# Editing a minibinder against a DUF1491 family protein

The surface our binder covers, on a DUF1491 family protein from Rhodobacterales, is mainly the face of a helix and the loop that precedes it near the N-terminus. The binder has 86 residues and meets this surface with its second and third helices.

Target: MNVRITTEFWISAYRKRLQLLEIPAFVVKKGDDTAGSILIKLNRLDGNAELFHRTLNENFDREWTLFSAASETEIDNTITQQLKFDADLWVLEVEDKNGRHLLDDKSLNA

Starting binder: SEEEKEELGEELDELAEEIDEELEETDDEEDREDYEFLKQFIEEFRRFMKADAPRQVRVLAAILKAMGGPRAEELLDIIEEYLDSQ

A model of the two together, with the target as the first chain:
Amino acid sequence: MNVRITTEFWISAYRKRLQLLEIPAFVVKKGDDTAGSILIKLNRLDGNAELFHRTLNENFDREWTLFSAASETEIDNTITQQLKFDADLWVLEVEDKNGRHLLDDKSLNA
Amino acid sequence: SEEEKEELGEELDELAEEIDEELEETDDEEDREDYEFLKQFIEEFRRFMKADAPRQVRVLAAILKAMGGPRAEELLDIIEEYLDSQ
């Protein structure tokens, strides 16, 4: 059985990393503290956004992957749709015109 | 060994007490948030040590190294002692 970092702890760690780089981040929707899934919205502040989620790779480890990239309005509609099916889902918004979401750091795949 | 885990647990208890003292003394909201986060770290580390999950402990160490500060360094030292024993 895999022991995992709780979702609440992951969220705290991610927000701290962004804070250290002075990248604004907001909890748009709080989900389940222990095992809730997470969507990360990257707002590039130009009318476009990207949505990231974790998927299983070929080794059955989780990794962050792009779920969708579109206008911010389209991304927000996608988030609304996902929330209809998963009440335990966390949604965070990260604002950075240079796209620094930090999800390419493998320690955050946890 | 269980003896090593007990010794590390005592070190974690002492560190948690020092953090609680810092929380009582600080007026800085950012420092308070950092200390509360360190307490979350300690609790996650206890869970992973109890479960014999060194892979997850290494993830904690990587996250902690970005933080800095004397209490974070103390916790990192305890974590590395655990990892060295594995």

Every structure and every effect on binding here is computed, not measured. Edited residues always belong to the binder, and the residues they touch belong to the target. Each round builds on the current lead, initially the starting binder.

## Round 1

Q: What happens with tyrosine in place of both Glu30 and Phe37, and tryptophan in place of Ala51? Glu30 grazes Gln19, Phe37 rests on Phe9, Ser12 and Ala13, and Ala51 touches Val3.

A: Computed binding falls sharply, and no reliable pose emerges. All three side chains grow, so crowding is a possible cause.

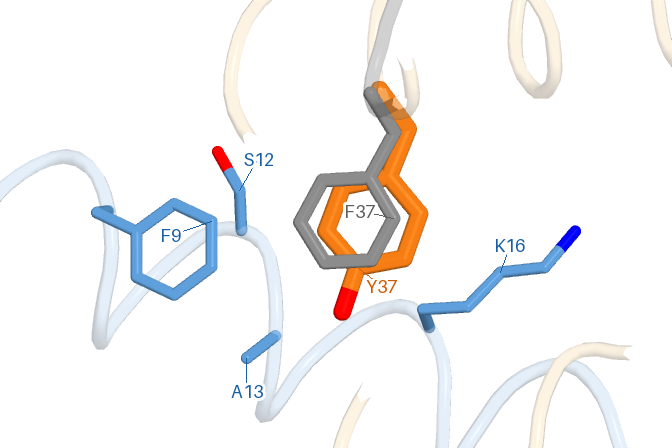
Tyrosine in place of Phe37, with the old side chain gray, the new one orange, and target Phe9, Ser12, Ala13 and Lys16 blue. The close-ups each come from a single predicted structure, whose polar contacts are dashed; the text goes by what most predictions agree on, which may be fewer bonds.

## Round 2

Q: How about leucine in place of Asp34, and lysine in place of both Glu44 and Phe48? Asp34 forms a salt bridge with Lys16, Glu44 hydrogen-bonds to Thr6 and touches Phe9, and Phe48 covers Val3, Arg4 and Ile5.

A: The variant is predicted to bind far worse, its placement uncertain. Removing a salt bridge and putting positive charge near target Arg4 could both hurt.

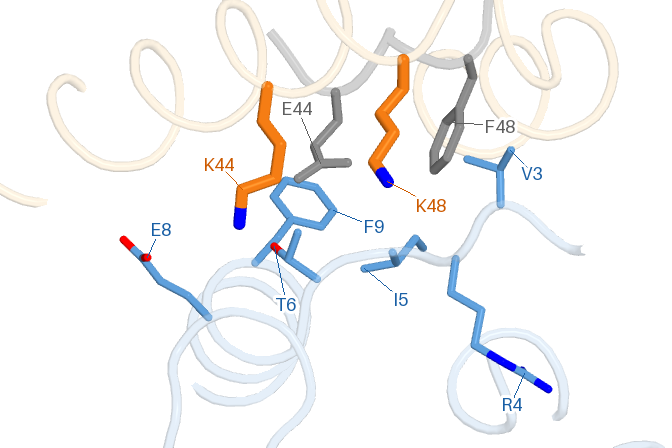
Lysine in place of Glu44 and Phe48, overlaid on the earlier pose beside target Arg4, Thr6 and Phe9.

## Round 3

Q: What of tyrosine in place of Gln40 and leucine in place of Ala51? Gln40 lies against Phe9 and hydrogen-bonds to Ser12, while Ala51 meets Val3.

A: This scores below the current lead. With no dependable pose, we can only suspect that one of the bulkier replacements fits poorly.

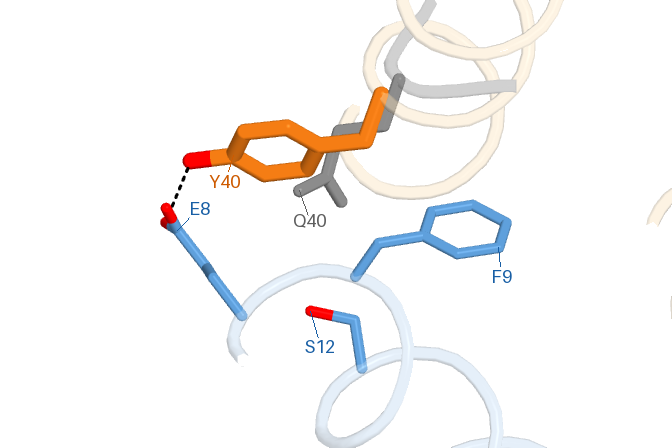
Tyrosine in place of Gln40, near target Glu8, Phe9 and Ser12.

## Round 4

Q: And tryptophan in place of Phe48, with leucine in place of Ala51? Both original residues touch Val3, and Phe48 also reaches Arg4 and Ile5.

A: Computed binding goes down steeply and the docking is unresolved. Two enlarged neighbours may leave the target's loop too little room.

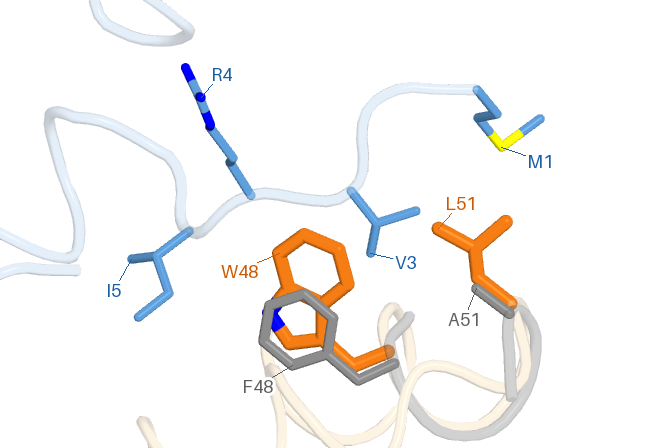
Tryptophan in place of Phe48 and leucine in place of Ala51, near target Val3, Arg4 and Ile5.

## Round 5

Q: What follows from isoleucine in place of Gln40, which contacts Phe9 and Ser12, and tryptophan in place of Met67, which just brushes Lys16?

A: It is predicted to bind worse, with no trustworthy pose. Isoleucine cannot hydrogen-bond to target Ser12 through its side chain, though the tryptophan's bulk could equally be responsible.

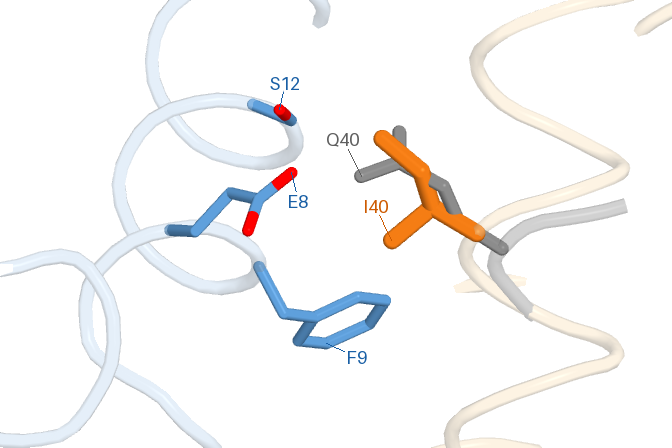
Isoleucine in place of Gln40, near target Glu8, Phe9 and Ser12.

## Round 6

Q: Suppose we put aspartate in place of Glu44, the partner of Thr6 and Phe9, and asparagine in place of Leu60, which sits against Ile5 and Phe9?

A: The pair scores far below the current lead and finds no settled position. A polar amide probably suits that hydrophobic patch less than leucine does.

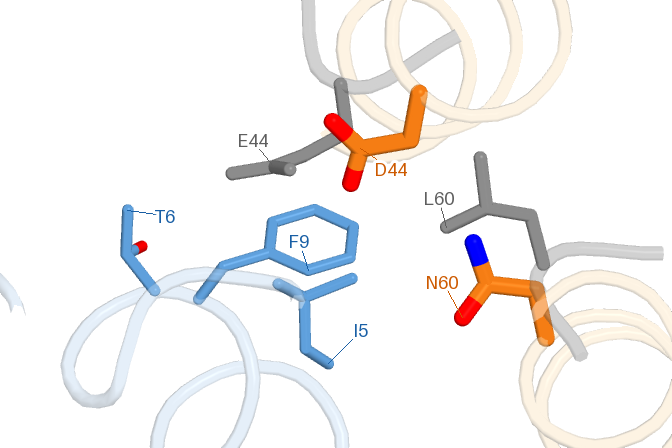
Aspartate in place of Glu44 and asparagine in place of Leu60, near target Ile5, Thr6 and Phe9.

## Round 7

Q: What about phenylalanine in place of Glu33, which skims Gln19, and tryptophan in place of Phe41, which leans on Phe9?

A: Computed binding drops heavily. The pose is too uncertain to interpret, but a larger ring may not fit beside target Phe9.

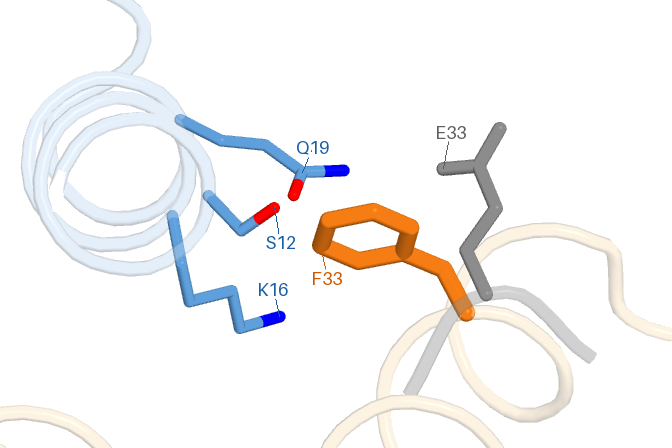
Phenylalanine in place of Glu33, near target Ser12, Lys16 and Gln19.

## Round 8

Q: What comes of tyrosine in place of Phe41, glutamine in place of Ala51 and phenylalanine in place of Arg55? The first two positions touch Phe9 and Val3 respectively, and Arg55 has no lasting partner.

A: This design is predicted to bind much worse and lacks a credible pose. Added size at binder positions 41 and 51 is again a suspect.

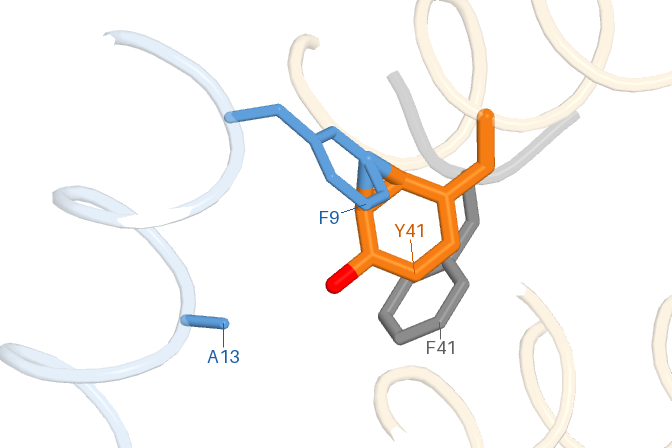
Tyrosine in place of Phe41, near target Phe9 and Ala13.

## Round 9

Q: How do glutamine in place of Glu44, histidine in place of Arg47 and valine in place of Leu60 fare? Glu44 contacts Thr6 and Phe9, Arg47 hydrogen-bonds to the Arg4 backbone, and Leu60 meets Ile5 and Phe9.

A: They score below the current lead, leaving the binder's position in doubt. Histidine and valine may be too short to keep the old contacts.

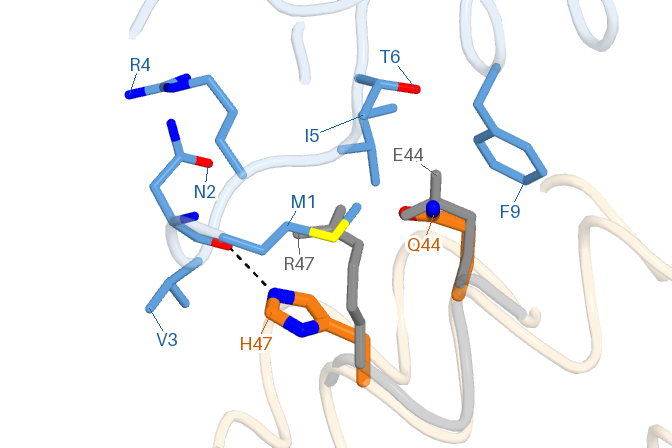
Glutamine in place of Glu44 and histidine in place of Arg47, near target Arg4, Thr6 and Phe9.

## Round 10

Q: What about glutamine in place of Glu30, at the edge of Gln19, and lysine in place of Arg47, which bonds to the Arg4 backbone?

A: Computed binding goes down. Gln30 gains a hydrogen bond to Gln19 and binder Ala66 meets Arg17, but Lys47 merely touches Val3 and binder Glu44 loses its bond to Thr6. The two lost bonds to the loop probably outweigh the gains.

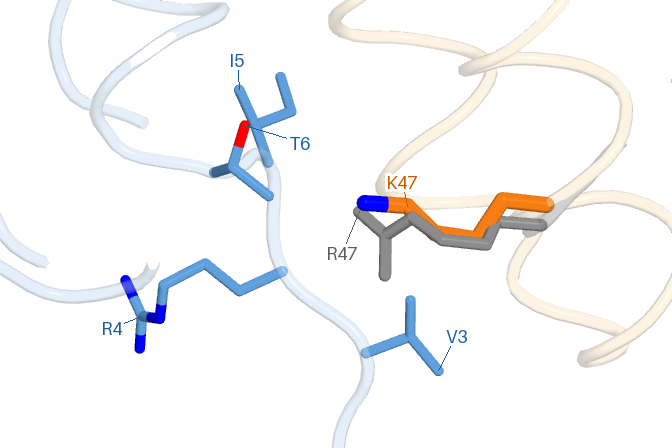
Lysine in place of Arg47, near target Val3, Arg4 and Thr6.

## Round 11

Q: What happens with leucine in place of both Phe48, which covers Val3 through Ile5, and Met67, which hardly reaches Lys16?

A: The variant is predicted to bind far better and becomes the current lead. Leu48 touches Arg4, and Leu67 lies against Lys16 and Arg17. Binder Gln56 now contacts Arg4 and hydrogen-bonds to the Ile5 backbone, although a few contacts elsewhere lapse, including binder Gln40's bond to Ser12. The smaller Leu48 may let the loop settle closer, but neither edit is tested alone.

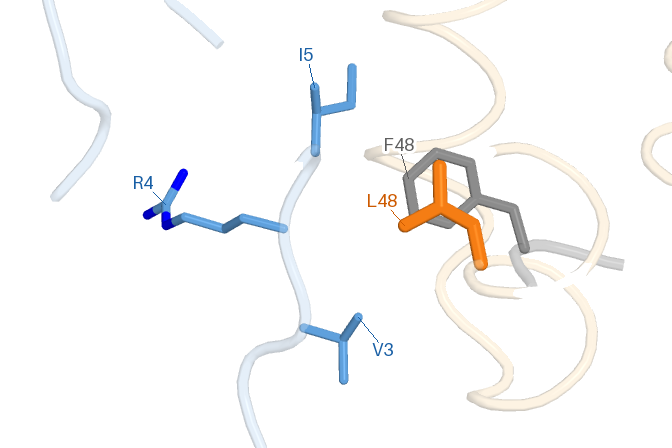
Leucine in place of Phe48, near target Val3, Arg4 and Ile5.

## Round 12

Q: What of glutamine in place of Asp34, the salt-bridge partner of Lys16, and tyrosine in place of Gln56, which holds Arg4 and the Ile5 backbone?

A: This scores below the current lead. Tyr56 spreads over Val3, Arg4, Ile5 and Ala110, and Gln34 still touches Lys16. The salt bridge and backbone bond are gone, however, and wider contact apparently does not compensate.

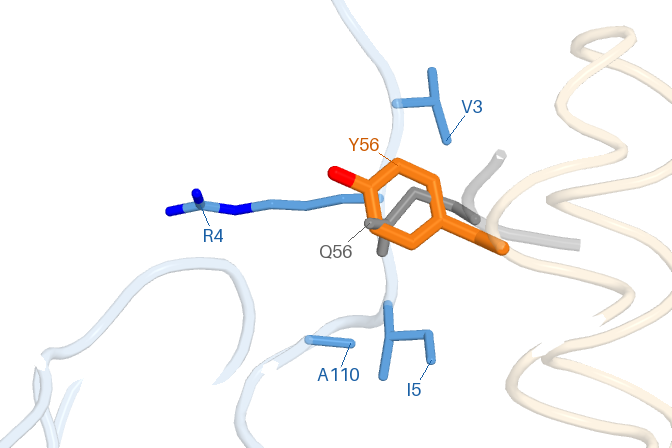
Tyrosine in place of Gln56, near target Val3, Arg4, Ile5 and Ala110.

## Round 13

Q: And phenylalanine in place of Leu60, now resting on Phe9, with valine in place of Ile63, which only brushes Ile5, Ala13, Arg17 and Ser107?

A: Computed binding declines. Phe60 reaches Ile5, Phe9, Trp10, Ala13 and Ala110, while Val63 stays marginal and binder Val59 loses Ile5 and Ala110. The ring may be displacing its neighbour.

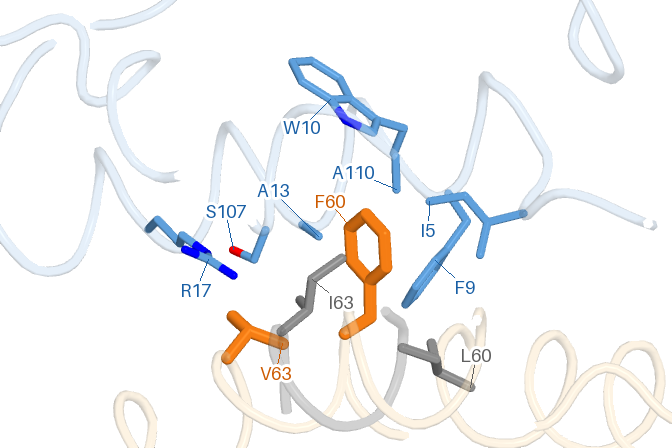
Phenylalanine in place of Leu60 and valine in place of Ile63, near target Ile5, Phe9, Trp10 and Ala13.

## Round 14

Q: Suppose we put arginine in place of Gln40, asparagine in place of Glu44 and leucine in place of Val59? Gln40 touches Phe9, Glu44 touches Ile5 and Phe9 and bonds to the Thr6 backbone, and Val59 meets Ile5 and Ala110.

A: The design is predicted to bind better, and all three edits join the current lead. Arg40 keeps Phe9 while adding a salt bridge to Glu8 and a hydrogen bond to Ser12. Asn44 bonds to both the backbone and side chain of Thr6, and Leu59 retains Ala110. The added polar links plausibly explain the gain.

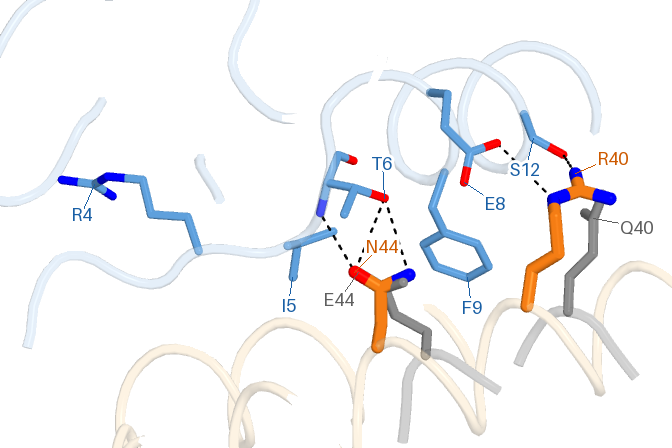
Asparagine in place of Glu44 and arginine in place of Gln40, near target Thr6, Glu8, Phe9 and Ser12.

## Round 15

Q: What follows from glycine in place of Phe41, which lies against Phe9, and asparagine in place of Ala62, which touches Ser107?

A: Computed binding goes up, making this the current lead. Gly41 scarcely meets Phe9 and Asn62 stays on Ser107, so their own contacts do not explain the gain. Binder Leu59 picks up Ile5, Leu108 and Asn109, suggesting that losing the ring lets the binder reseat.

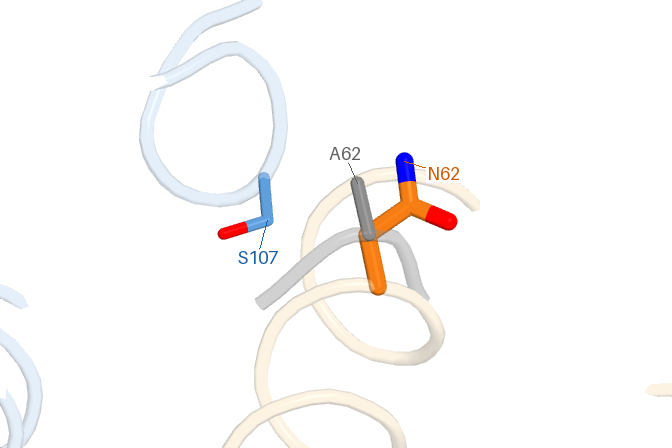
Asparagine in place of Ala62, beside target Ser107.

## Round 16

Q: How about glutamate in place of Gln56, which contacts Arg4 and the Ile5 backbone, and glutamine in place of Arg58, which has no regular partner?

A: The variant scores about level with the current lead, which stays. Glu56 keeps the backbone bond and forms salt bridges with target Arg4 and Arg62, while Gln58 remains unengaged. The cost of drawing charges out of water may cancel the benefit.

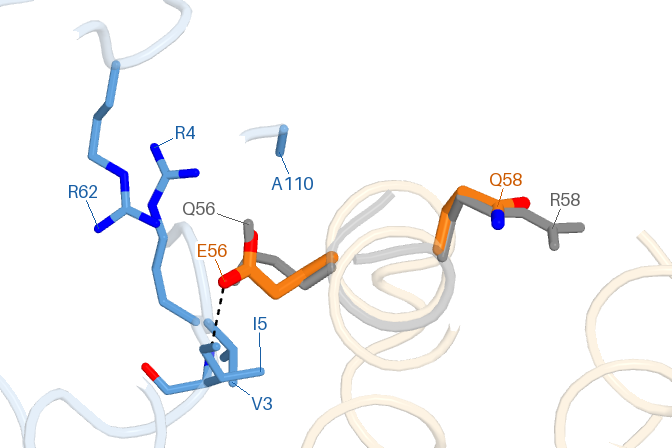
Glutamate in place of Gln56 and glutamine in place of Arg58, near target Arg4, Ile5 and Arg62.

## Round 17

Q: What if glutamate in place of Gln56, the partner of Arg4 and Ile5, comes with serine in place of Glu33, which grazes Lys16?

A: Computed binding is essentially unchanged, and neither edit is kept. Ser33 hydrogen-bonds to Lys16 and Glu56 forms the same salt bridges, so extra polar contacts evidently need not add up to a gain.

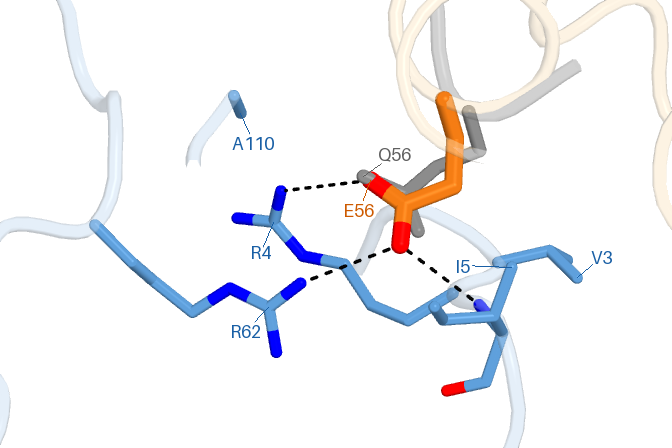
Glutamate in place of Gln56, near target Arg4, Ile5 and Arg62.

## What this target wants

The best design comes from round 15 and carries Arg40, Gly41, Asn44, Leu48, Leu59, Asn62 and Leu67. It is predicted to bind far better than the starting binder, with a confidently modelled interface.

Final binder: SEEEKEELGEELDELAEEIDEELEETDDEEDREDYEFLKRGIENFRRLMKADAPRQVRLLANILKALGGPRAEELLDIIEEYLDSQ

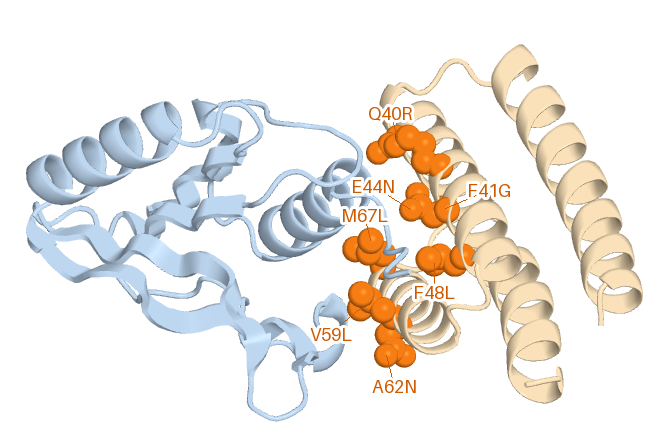
The final complex, with the target pale blue, the binder pale orange and the changed side chains as orange spheres.

The predictions favor hydrophobic cover for the target's helix: binder Phe37, Leu60 and Ile63 around Phe9 and Ala13, with Leu67 along Lys16 and Arg17. Mid-sized aliphatic side chains suit the loops, with Leu48 on Val3 and Arg4, and Leu59 on Ile5 and target residues 108 to 110.

They also favor particular polar partners: binder Asp34 for Lys16, Arg40 for Glu8 and Ser12, Asn44 for Thr6, Arg47 for the Arg4 backbone, and glutamine or glutamate at 56 for the Ile5 backbone.

They disfavor larger rings at binder positions 41 and 48, enlarging Ala51, replacing Leu60, and giving up those polar links for bulk. Since the edits always come in groups, each preference remains an inference.